# Reshaping a minibinder against a Chitinophaga acetyltransferase

Let us begin with the surface the binder covered: a patch of loops and helix where arginines, acidic residues and tyrosine rings lay close together. It belonged to our target, a protein N-acetyltransferase of the RimJ/RimL family from Chitinophaga.

The target sequence: MNFNTDTYRLQLKNLTLHHAPFILELLNTEGWKTFIGERYIHTILDARAYIQRINGNPDIDYYVVYLKDTASPIGMISLIQRTYLPYRDIGYAFLPRYTGNGYALEAAKCVMDGLIAHTKQPVLYATTFPHNVSSIRLLDKLGLKLKQELQREHEEKLLLYEVDLDALRQQQK

The starting minibinder, 63 residues long: MPFKFESYGDYEEQREMAAIYFLKLLKRLMPGAGPGVYKEYLKRFAKLSLKEQKAVLKRLEKQ

Backbone model:
């Protein structure tokens, strides 16, 4: 999905090779490694290769979140079509110094509003670990509800959240 | 449409990125081994669980 969106404090941009230094920083945070998973991005060259791989995959969209005041990238929102879900899920990751200010919620809501306005996608999903309390709070504030637990042998349990986007579209009429 | 559970999070992406990194480490540690040797090691690495793959990568990083 290719849209430019502004919020009160933020601007969201599509992922490009220009973001390689930001990707290198973000993917090496403890939050990313703990809750999303290691990608072994150690250099700018690794980050550029990673961005090309992501942008070459039609099932993955990354949006880089900029703080308008500083014109600095601060986080990322993802929309991913998983093989085990019928529709895209939403994800997020922000640099530690930009957590606790409502930026993740503001950015995620912007993306969800874009899906409502510009697509016919009927349901939005999200997955998160049960111990990721901040993610669970964000999903609650976005209006997603716990649907079920997901677990495979030898893997950690995940919570699957969802929201009916068609119902939200109907409320806006 | 039926809803099916297979894996969670970014498990498949983690495994693919682990394999890419494993090959990078192999080429650094055994630069003269050649593609046939690398392919054999990658085949064995791919059979490991993600947990085992992470342990192998940590060990190789220290060499």
């Amino acid at each position: 999905m290719n849209f430019n969106t502004d919020t009160y404090r933020l601007q969201l941009k599509n992922l490009t090779l220009h973001h390689a230094p930001f990707i290198l920083e973000l993917l090496n945070t403890e939050g990313w490694k703990t809750f999303i998973g290691e990608r072994y991005i150690h250099t700018i060259l690794d980050a550029r290769a990673y961005i090309q791989r992501i942008n070459g995959n039609p099932d993955i969209d990354y949006y880089v979140v900029y703080l308008k005041d500083t014109a600095s990238p601060i986080g990322m929102i993802s929309l991913i079509q998983r093989t085990y879900l019928p529709y895209r899920d939403i994800g997020y990751a922000f640099l530690p110094r930009y957590t606790g200010n409502g930026y993740a919620l503001e950015a995620a809501k912007c993306v969800m509003d874009g899906l409502i306005a510009h697509t016919k996608q009927p349901v939005l999903y999200a997955t998160t670990f049960p111990h990721n309390v901040s993610s669970i709070r964000l999903l609650d504030k976005l209006g997603l509800k716990l649907k079920q637990e997901l677990q495979r042998e030898h893997e950690e349990k995940l919570l699957l959240y969802e929201v009916d986007l068609d119902a939200l579209r109907q409320q806006q009429k | 449409m039926p809803f099916k559970f297979e894996s969670y999070g970014d498990y498949e992406e983690q495994r693919e990125m682990a394999a890419i990194y494993f090959l990078k480490l192999l080429k650094r540690l055994m630069p003269g081994a050649g593609p046939g040797v690398y392919k054999e090691y990658l085949k064995r690495f791919a059979k490991l669980s993600l947990k085992e793959q992470k342990a192998v990568l940590k060990r190789l990083e220290k060499q």

Every structure and binding effect we will discuss was computed, and none was measured.

At the start, the binder's first helix laid M17 against the target's R39, Y50 and R53, and Y21 against its Y40 and H42. Binder D10, E13 and E16 paired with target arginines, and binder K24 with target D46. A script chose the swaps, and each candidate was built on and compared with the incumbent, the best design so far.

## K4->F

The sequence containing K4->F was predicted to bind about as tightly as the start. In the binder's N-terminal loop, the lysine had no lasting partner, whereas phenylalanine nestled against target Y92, T99, A104 and L138. Why this packing brought no benefit was unclear, and the start remained the incumbent.

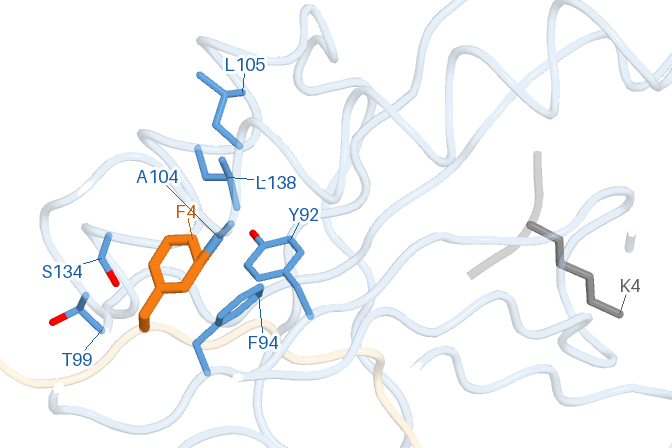
K4->F near target Y92, T99, A104 and L138, with the old binder overlaid on the new pose, the old side chain gray, the new one orange and target residues blue. Here and below, any dashes link polar atoms that lie close in one sampled model; some don't hold up in repeat predictions, and the text doesn't count them.

## M17->Q

Predicted affinity following M17->Q turned out higher. Glutamine kept methionine's packing and added hydrogen bonds to target R53 and the backbone of target R39, although the binder shifted and its E16 lost a salt bridge. An amide probably suited these polar neighbours better. This became the incumbent.

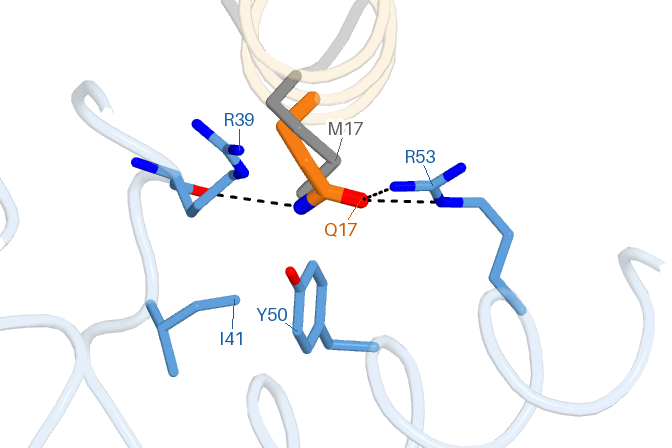
M17->Q among target R39, I41, Y50 and R53.

## E16->D

Following E16->D, modelled binding was reduced. Glutamate on the first helix had rested against target R53, which aspartate, one carbon shorter, hardly reached. Lost reach may have mattered, though the whole binder also moved. The swap was dropped.

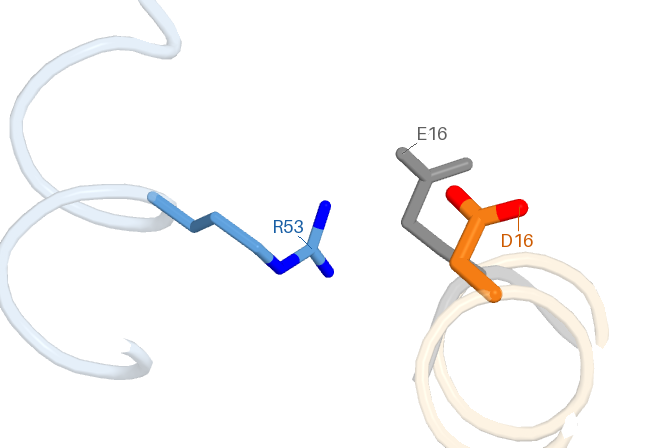
E16->D beside target R53.

## M1->G, K4->N, E6->Y and E13->D

The candidate containing M1->G, K4->N, E6->Y and E13->D was predicted to bind more tightly. In a shifted pose, loop position 6 traded a backbone hydrogen bond to target R152 for packing against target G31, W32, F35, I36 and A93, a largely nonpolar site suited to a ring. The tyrosine also hydrogen-bonded to the target's T29, N132 and F94 backbone.

On the helix, D13 kept the salt bridge to target R53, added one to R39 and hydrogen-bonded to Y50. Binder G1 and N4 made little or no contact. No single swap could take the credit, and all four went forward.

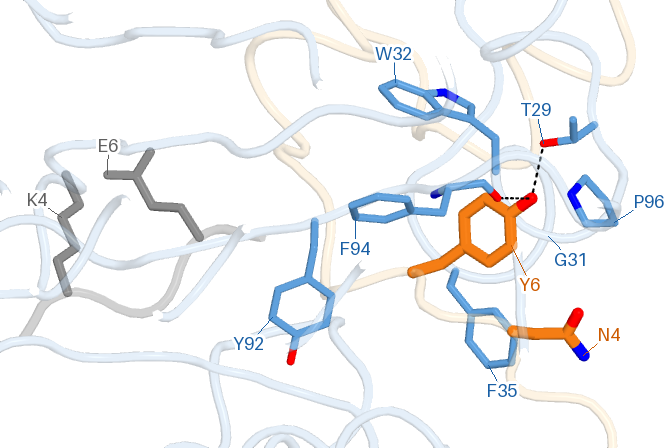
E6->Y and K4->N near target T29, W32, F35 and F94, with the old binder overlaid on the new pose.

## D13->G, Q14->R, E16->S and K24->I

Computed affinity following D13->G, Q14->R, E16->S and K24->I turned out far lower. No reliable pose emerged, so we can only infer that stripping the helix of its salt bridges to target R39, R53 and D46 contributed. The incumbent stayed.

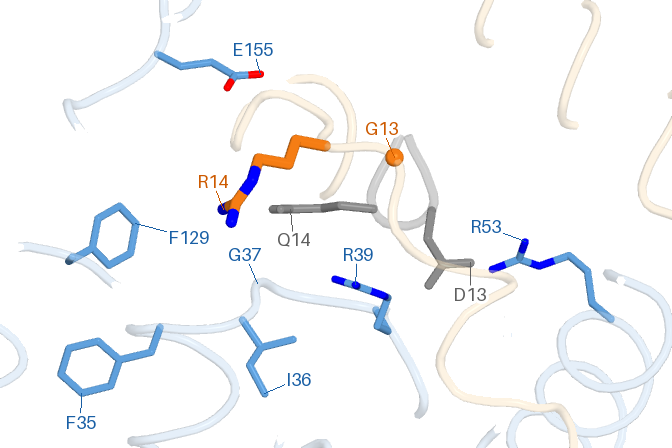
D13->G and Q14->R near target G37, R39 and R53, with the candidate overlaid on the earlier pose.

## D10->S

Following D10->S, predicted binding was enhanced. This loop aspartate had made a backbone hydrogen bond to target R39, while serine merely brushed target R39, I60, I80 and R82. The benefit may have been indirect: binder E12 gained a salt bridge to target R152, and binder F5 and D13 gained packing. S10 joined the incumbent.

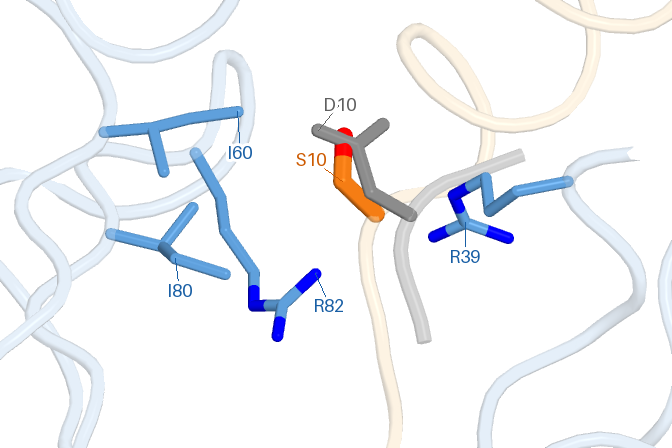
D10->S near target R39, I60, I80 and R82.

## F5->M

The sequence containing F5->M was predicted to bind more loosely. Methionine preserved the loop's backbone bond to target F94 and its packing against A104, S134 and L138, so local contacts explained little. Perhaps a rigid ring steadied the loop better; binder D13 also lost its bonds to target R39 and Y50. F5 stayed.

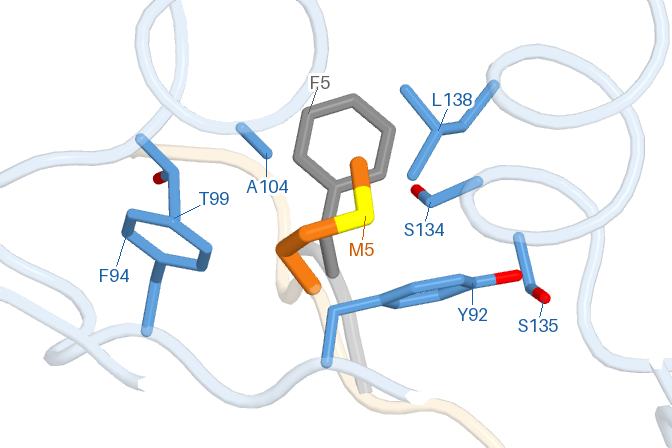
F5->M among target Y92, F94, A104, S134 and L138.

## S7->G

Modelled affinity following S7->G turned out far lower. Glycine retained the backbone pairing with target Y92, but lost serine's additional hydrogen bond to that backbone and its packing against target G91 and Y92. The small hydroxyl side chain probably helped fasten the loop to this strand, and it was retained.

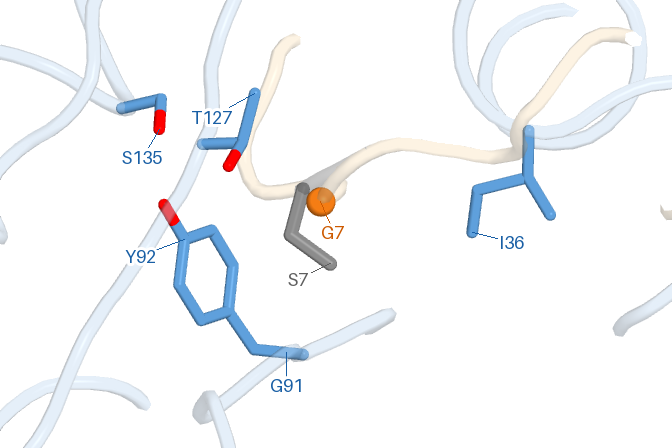
S7->G beside target G91, Y92 and T127.

## Y6->H, E16->F and A18->M

Following Y6->H, E16->F and A18->M, predicted binding was sharply reduced. Histidine left the tyrosine's site for target G91 and Y92, the partners of binder S7, while binder F5 lost its backbone pairing. The loop had apparently slipped out of register. On the helix, F16 leaned on target R53 and M18 on target Y40. None was kept.

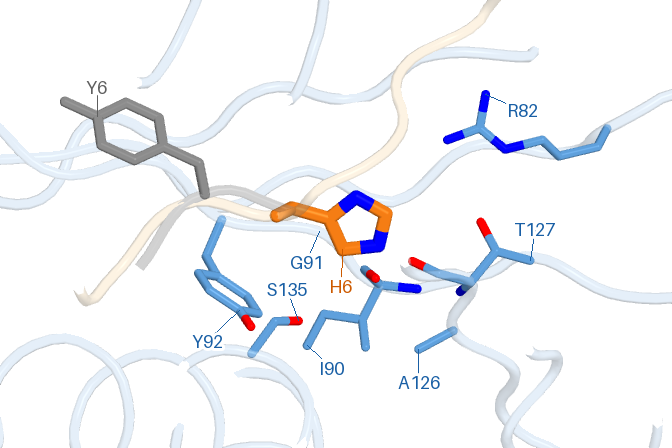
Y6->H near target G91, Y92 and T127.

## F3->N, N4->Y, S7->W and I20->G

The candidate containing F3->N, N4->Y, S7->W and I20->G was predicted to bind far more loosely. It could not be placed with confidence. Tryptophan may have been too bulky for serine's place against target G91 and Y92, but the other swaps, including a glycine within the helix, clouded that reading. The incumbent stood.

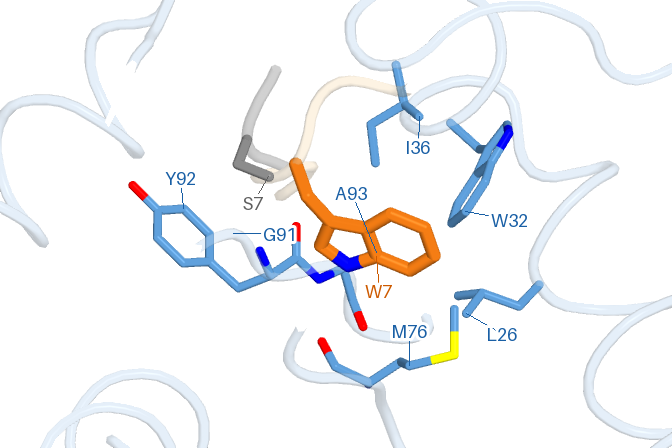
S7->W near target W32, I36, G91 and Y92, with the candidate overlaid on the earlier pose.

## S7->V, S10->F and Y21->W

Computed affinity following S7->V, S10->F and Y21->W turned out much lower. Valine lacked serine's extra hydrogen bond to target Y92. Phenylalanine reached a broad patch including target W32, I36, Y62 and M76, and tryptophan kept tyrosine's partners. Binder F5 lost its backbone pairing, suggesting that the new bulk disturbed the loop. All three were discarded.

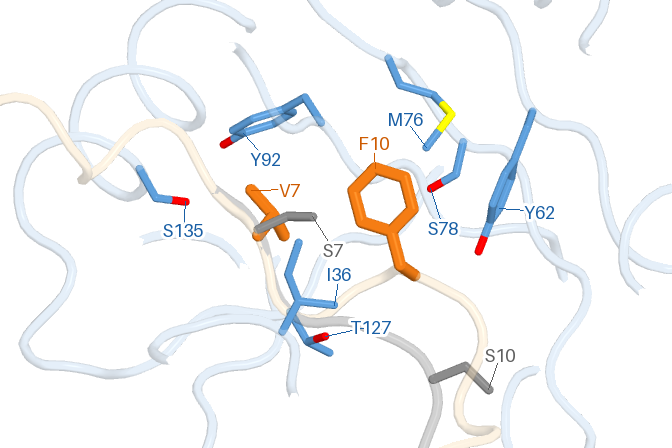
S7->V and S10->F near target I36, Y62, M76 and Y92.

## G9->N

Following G9->N, modelled binding was reduced. The backbone hydrogen bond to target R82 survived, but binder D13 and Q14 lost some packing. Glycine may have allowed a bend just ahead of the helix that asparagine made less easily. G9 stayed.

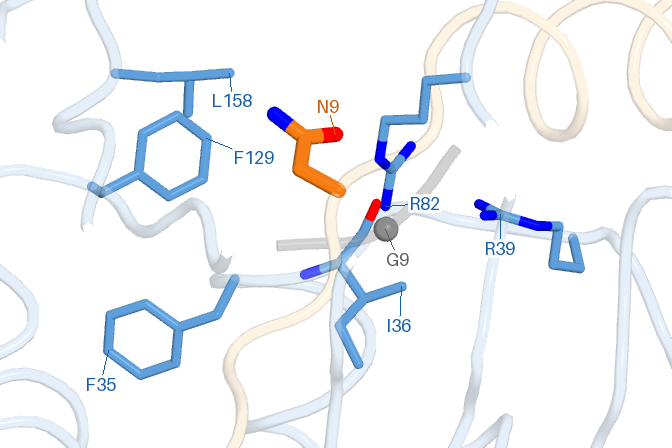
G9->N near target F35, I36, R39 and R82.

## F3->V, F5->M, Y6->R and S7->G

The sequence containing F3->V, F5->M, Y6->R and S7->G was predicted to bind far more loosely. The loop was rearranged: valine and methionine moved to target Y92, arginine lay against target L158 away from the aromatic site, and glycine no longer paired with the strand. Losing neighbouring anchors together was the likely cause, and the incumbent held.

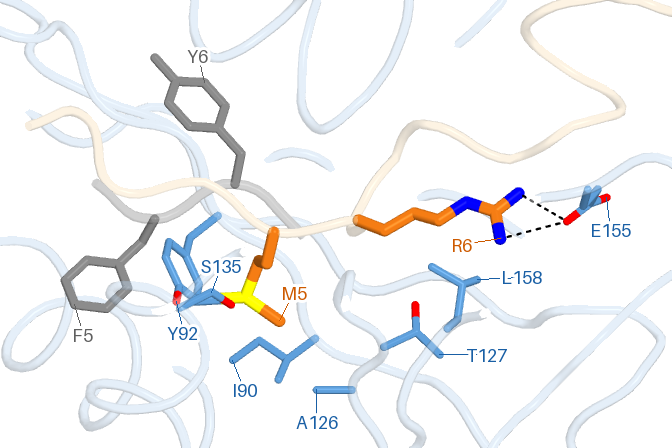
Y6->R and F5->M near target Y92, A126, T127 and L158, with the old binder overlaid on the new pose.

## Y6->K

Predicted affinity following Y6->K turned out far lower. Lysine only grazed target F35, I36 and T127, replacing neither the ring's packing nor the hydrogen bonds. The binder shifted, and its F5 came away from target F94, A104 and S134. Here we had position 6 in isolation, and a flexible cation appeared ill suited to its nonpolar site. Y6 stayed.

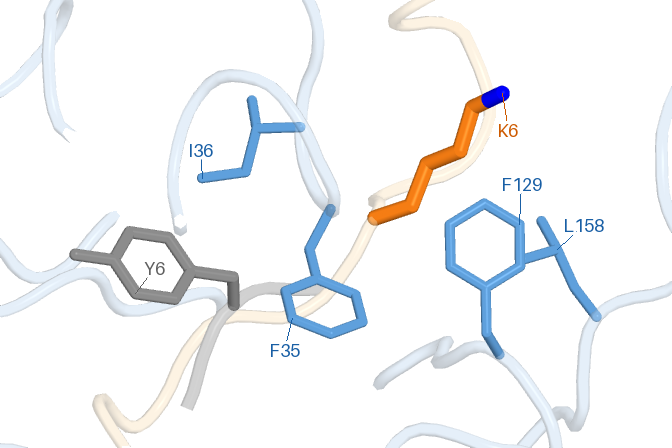
Y6->K near target F35, I36, F129 and L158, with the old binder overlaid on the new pose.

## Y8->A, E16->Y, Q17->D and I20->R

Following Y8->A, E16->Y, Q17->D and I20->R, computed binding was greatly reduced. In the loop, alanine paired with the backbone of target T127 but gave up the ring's contact with R82 and L158. On the helix, D17 exchanged glutamine's hydrogen bonds for salt bridges, Y16 rested on target R53, and R20 brought positive charge near that same arginine. Lost packing and repulsion were both plausible costs. None went forward.

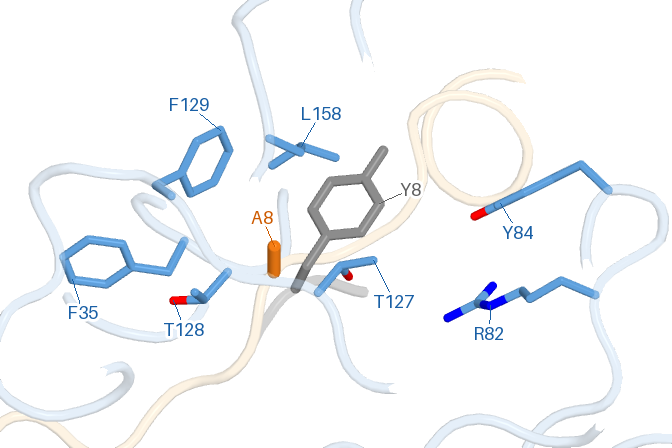
Y8->A among target R82, T127, F129 and L158.

## E12->Q, E16->Q and K24->T

The candidate containing E12->Q, E16->Q and K24->T was predicted to bind much more loosely. These helix swaps removed the salt bridges from binder E12 to target R152 and from binder K24 to target D46, along with a faint contact at position 16. Charge pairing probably mattered, though we could not say which pair mattered most. The incumbent kept its charges.

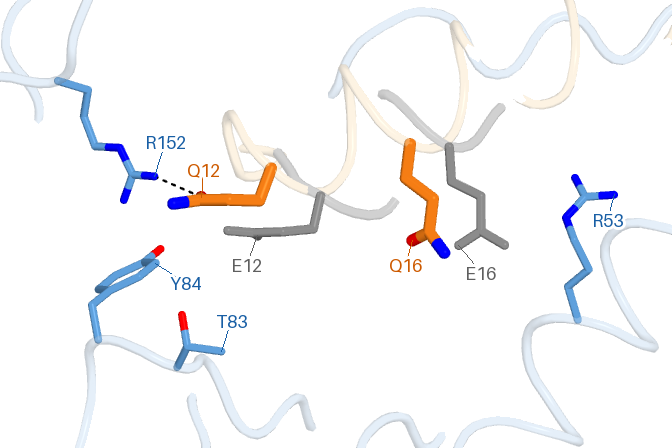
E12->Q and E16->Q near target R53 and R152.

## F3->V, S49->P and L57->I

Modelled affinity following F3->V, S49->P and L57->I turned out higher. Position 3 exchanged packing against target G100 for a backbone hydrogen bond to target T99. In a later loop, proline met target H154 where serine had no regular partner, and on the third helix isoleucine kept leucine's contact with target Y40. Their contributions could not be separated, and all three entered the incumbent.

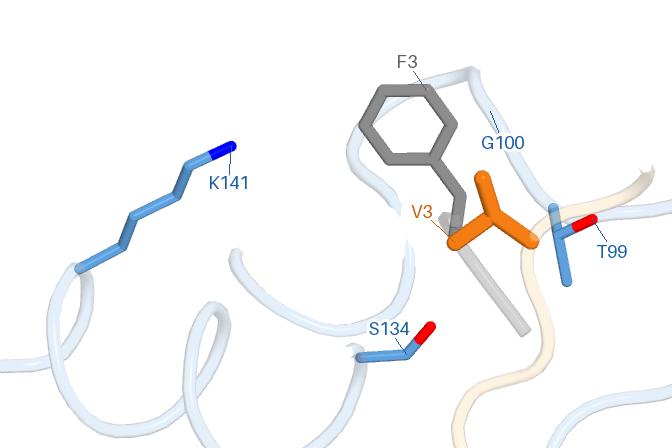
F3->V near target T99, G100, S134 and K141.

## Y21->R

Following Y21->R, predicted binding was strongly reduced. Tyrosine on the first helix had lain against both Y40 and H42 of the target, whereas arginine held only Y40. A ring probably matched that pair better, and positive charge may have been unwelcome on an arginine-rich surface. The swap was dropped.

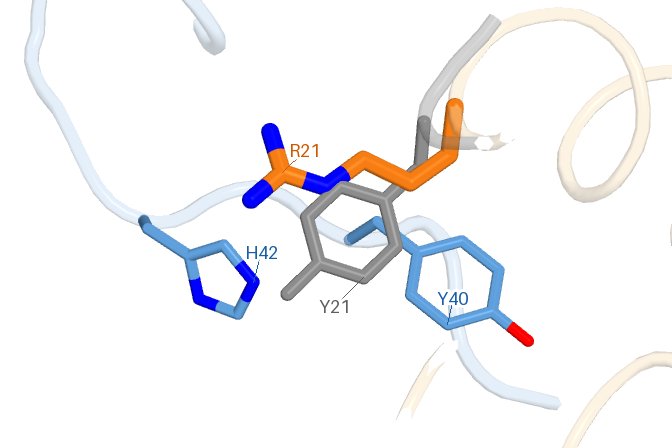
Y21->R beside target Y40 and H42.

## What this target wanted from a binder

The best design was the incumbent formed by F3->V, S49->P and L57->I, which also carried M1->G, K4->N, E6->Y, D10->S, E13->D and M17->Q. It was predicted to bind far better than the start, with a confidently modelled interface.

Its sequence: GPVNFYSYGSYEDQREQAAIYFLKLLKRLMPGAGPGVYKEYLKRFAKLPLKEQKAVIKRLEKQ

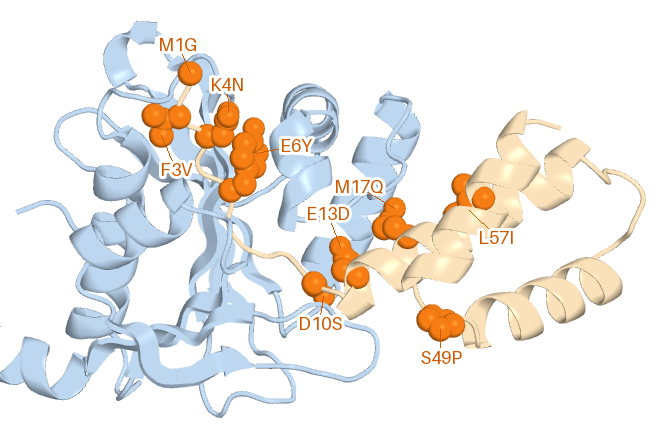
The whole final complex, with the target pale blue, the binder pale orange and side chains that differ from the start as orange spheres.

So what should we take away? The predictions favored an N-terminal loop that paired its backbone with target Y92 and F94. Along that loop, they preferred phenylalanine at 5 against target A104 and L138, tyrosine at 6 beside target W32 and F35, a small hydrogen-bonding serine at 7, glycine at 9, and serine over aspartate at 10.

On the first helix, they favored glutamate at 16 to reach target R53, glutamine at 17 to hydrogen-bond with target R39 and R53, and tyrosine at 21 against target Y40 and H42. Support for binder V3, Y8, P49 and I57, and for the complementary charges of binder E12, D13 and K24, came only from grouped swaps and was less certain.

The predictions disfavored putting a positive charge in place of the rings at 6 or 21, removing the hydroxyl at 7, and neutralizing several helix charges together. Extra hydrophobic contact was no guarantee of improvement, so the approach they supported was to preserve the loop's register and give the helix polar partners matched to the target.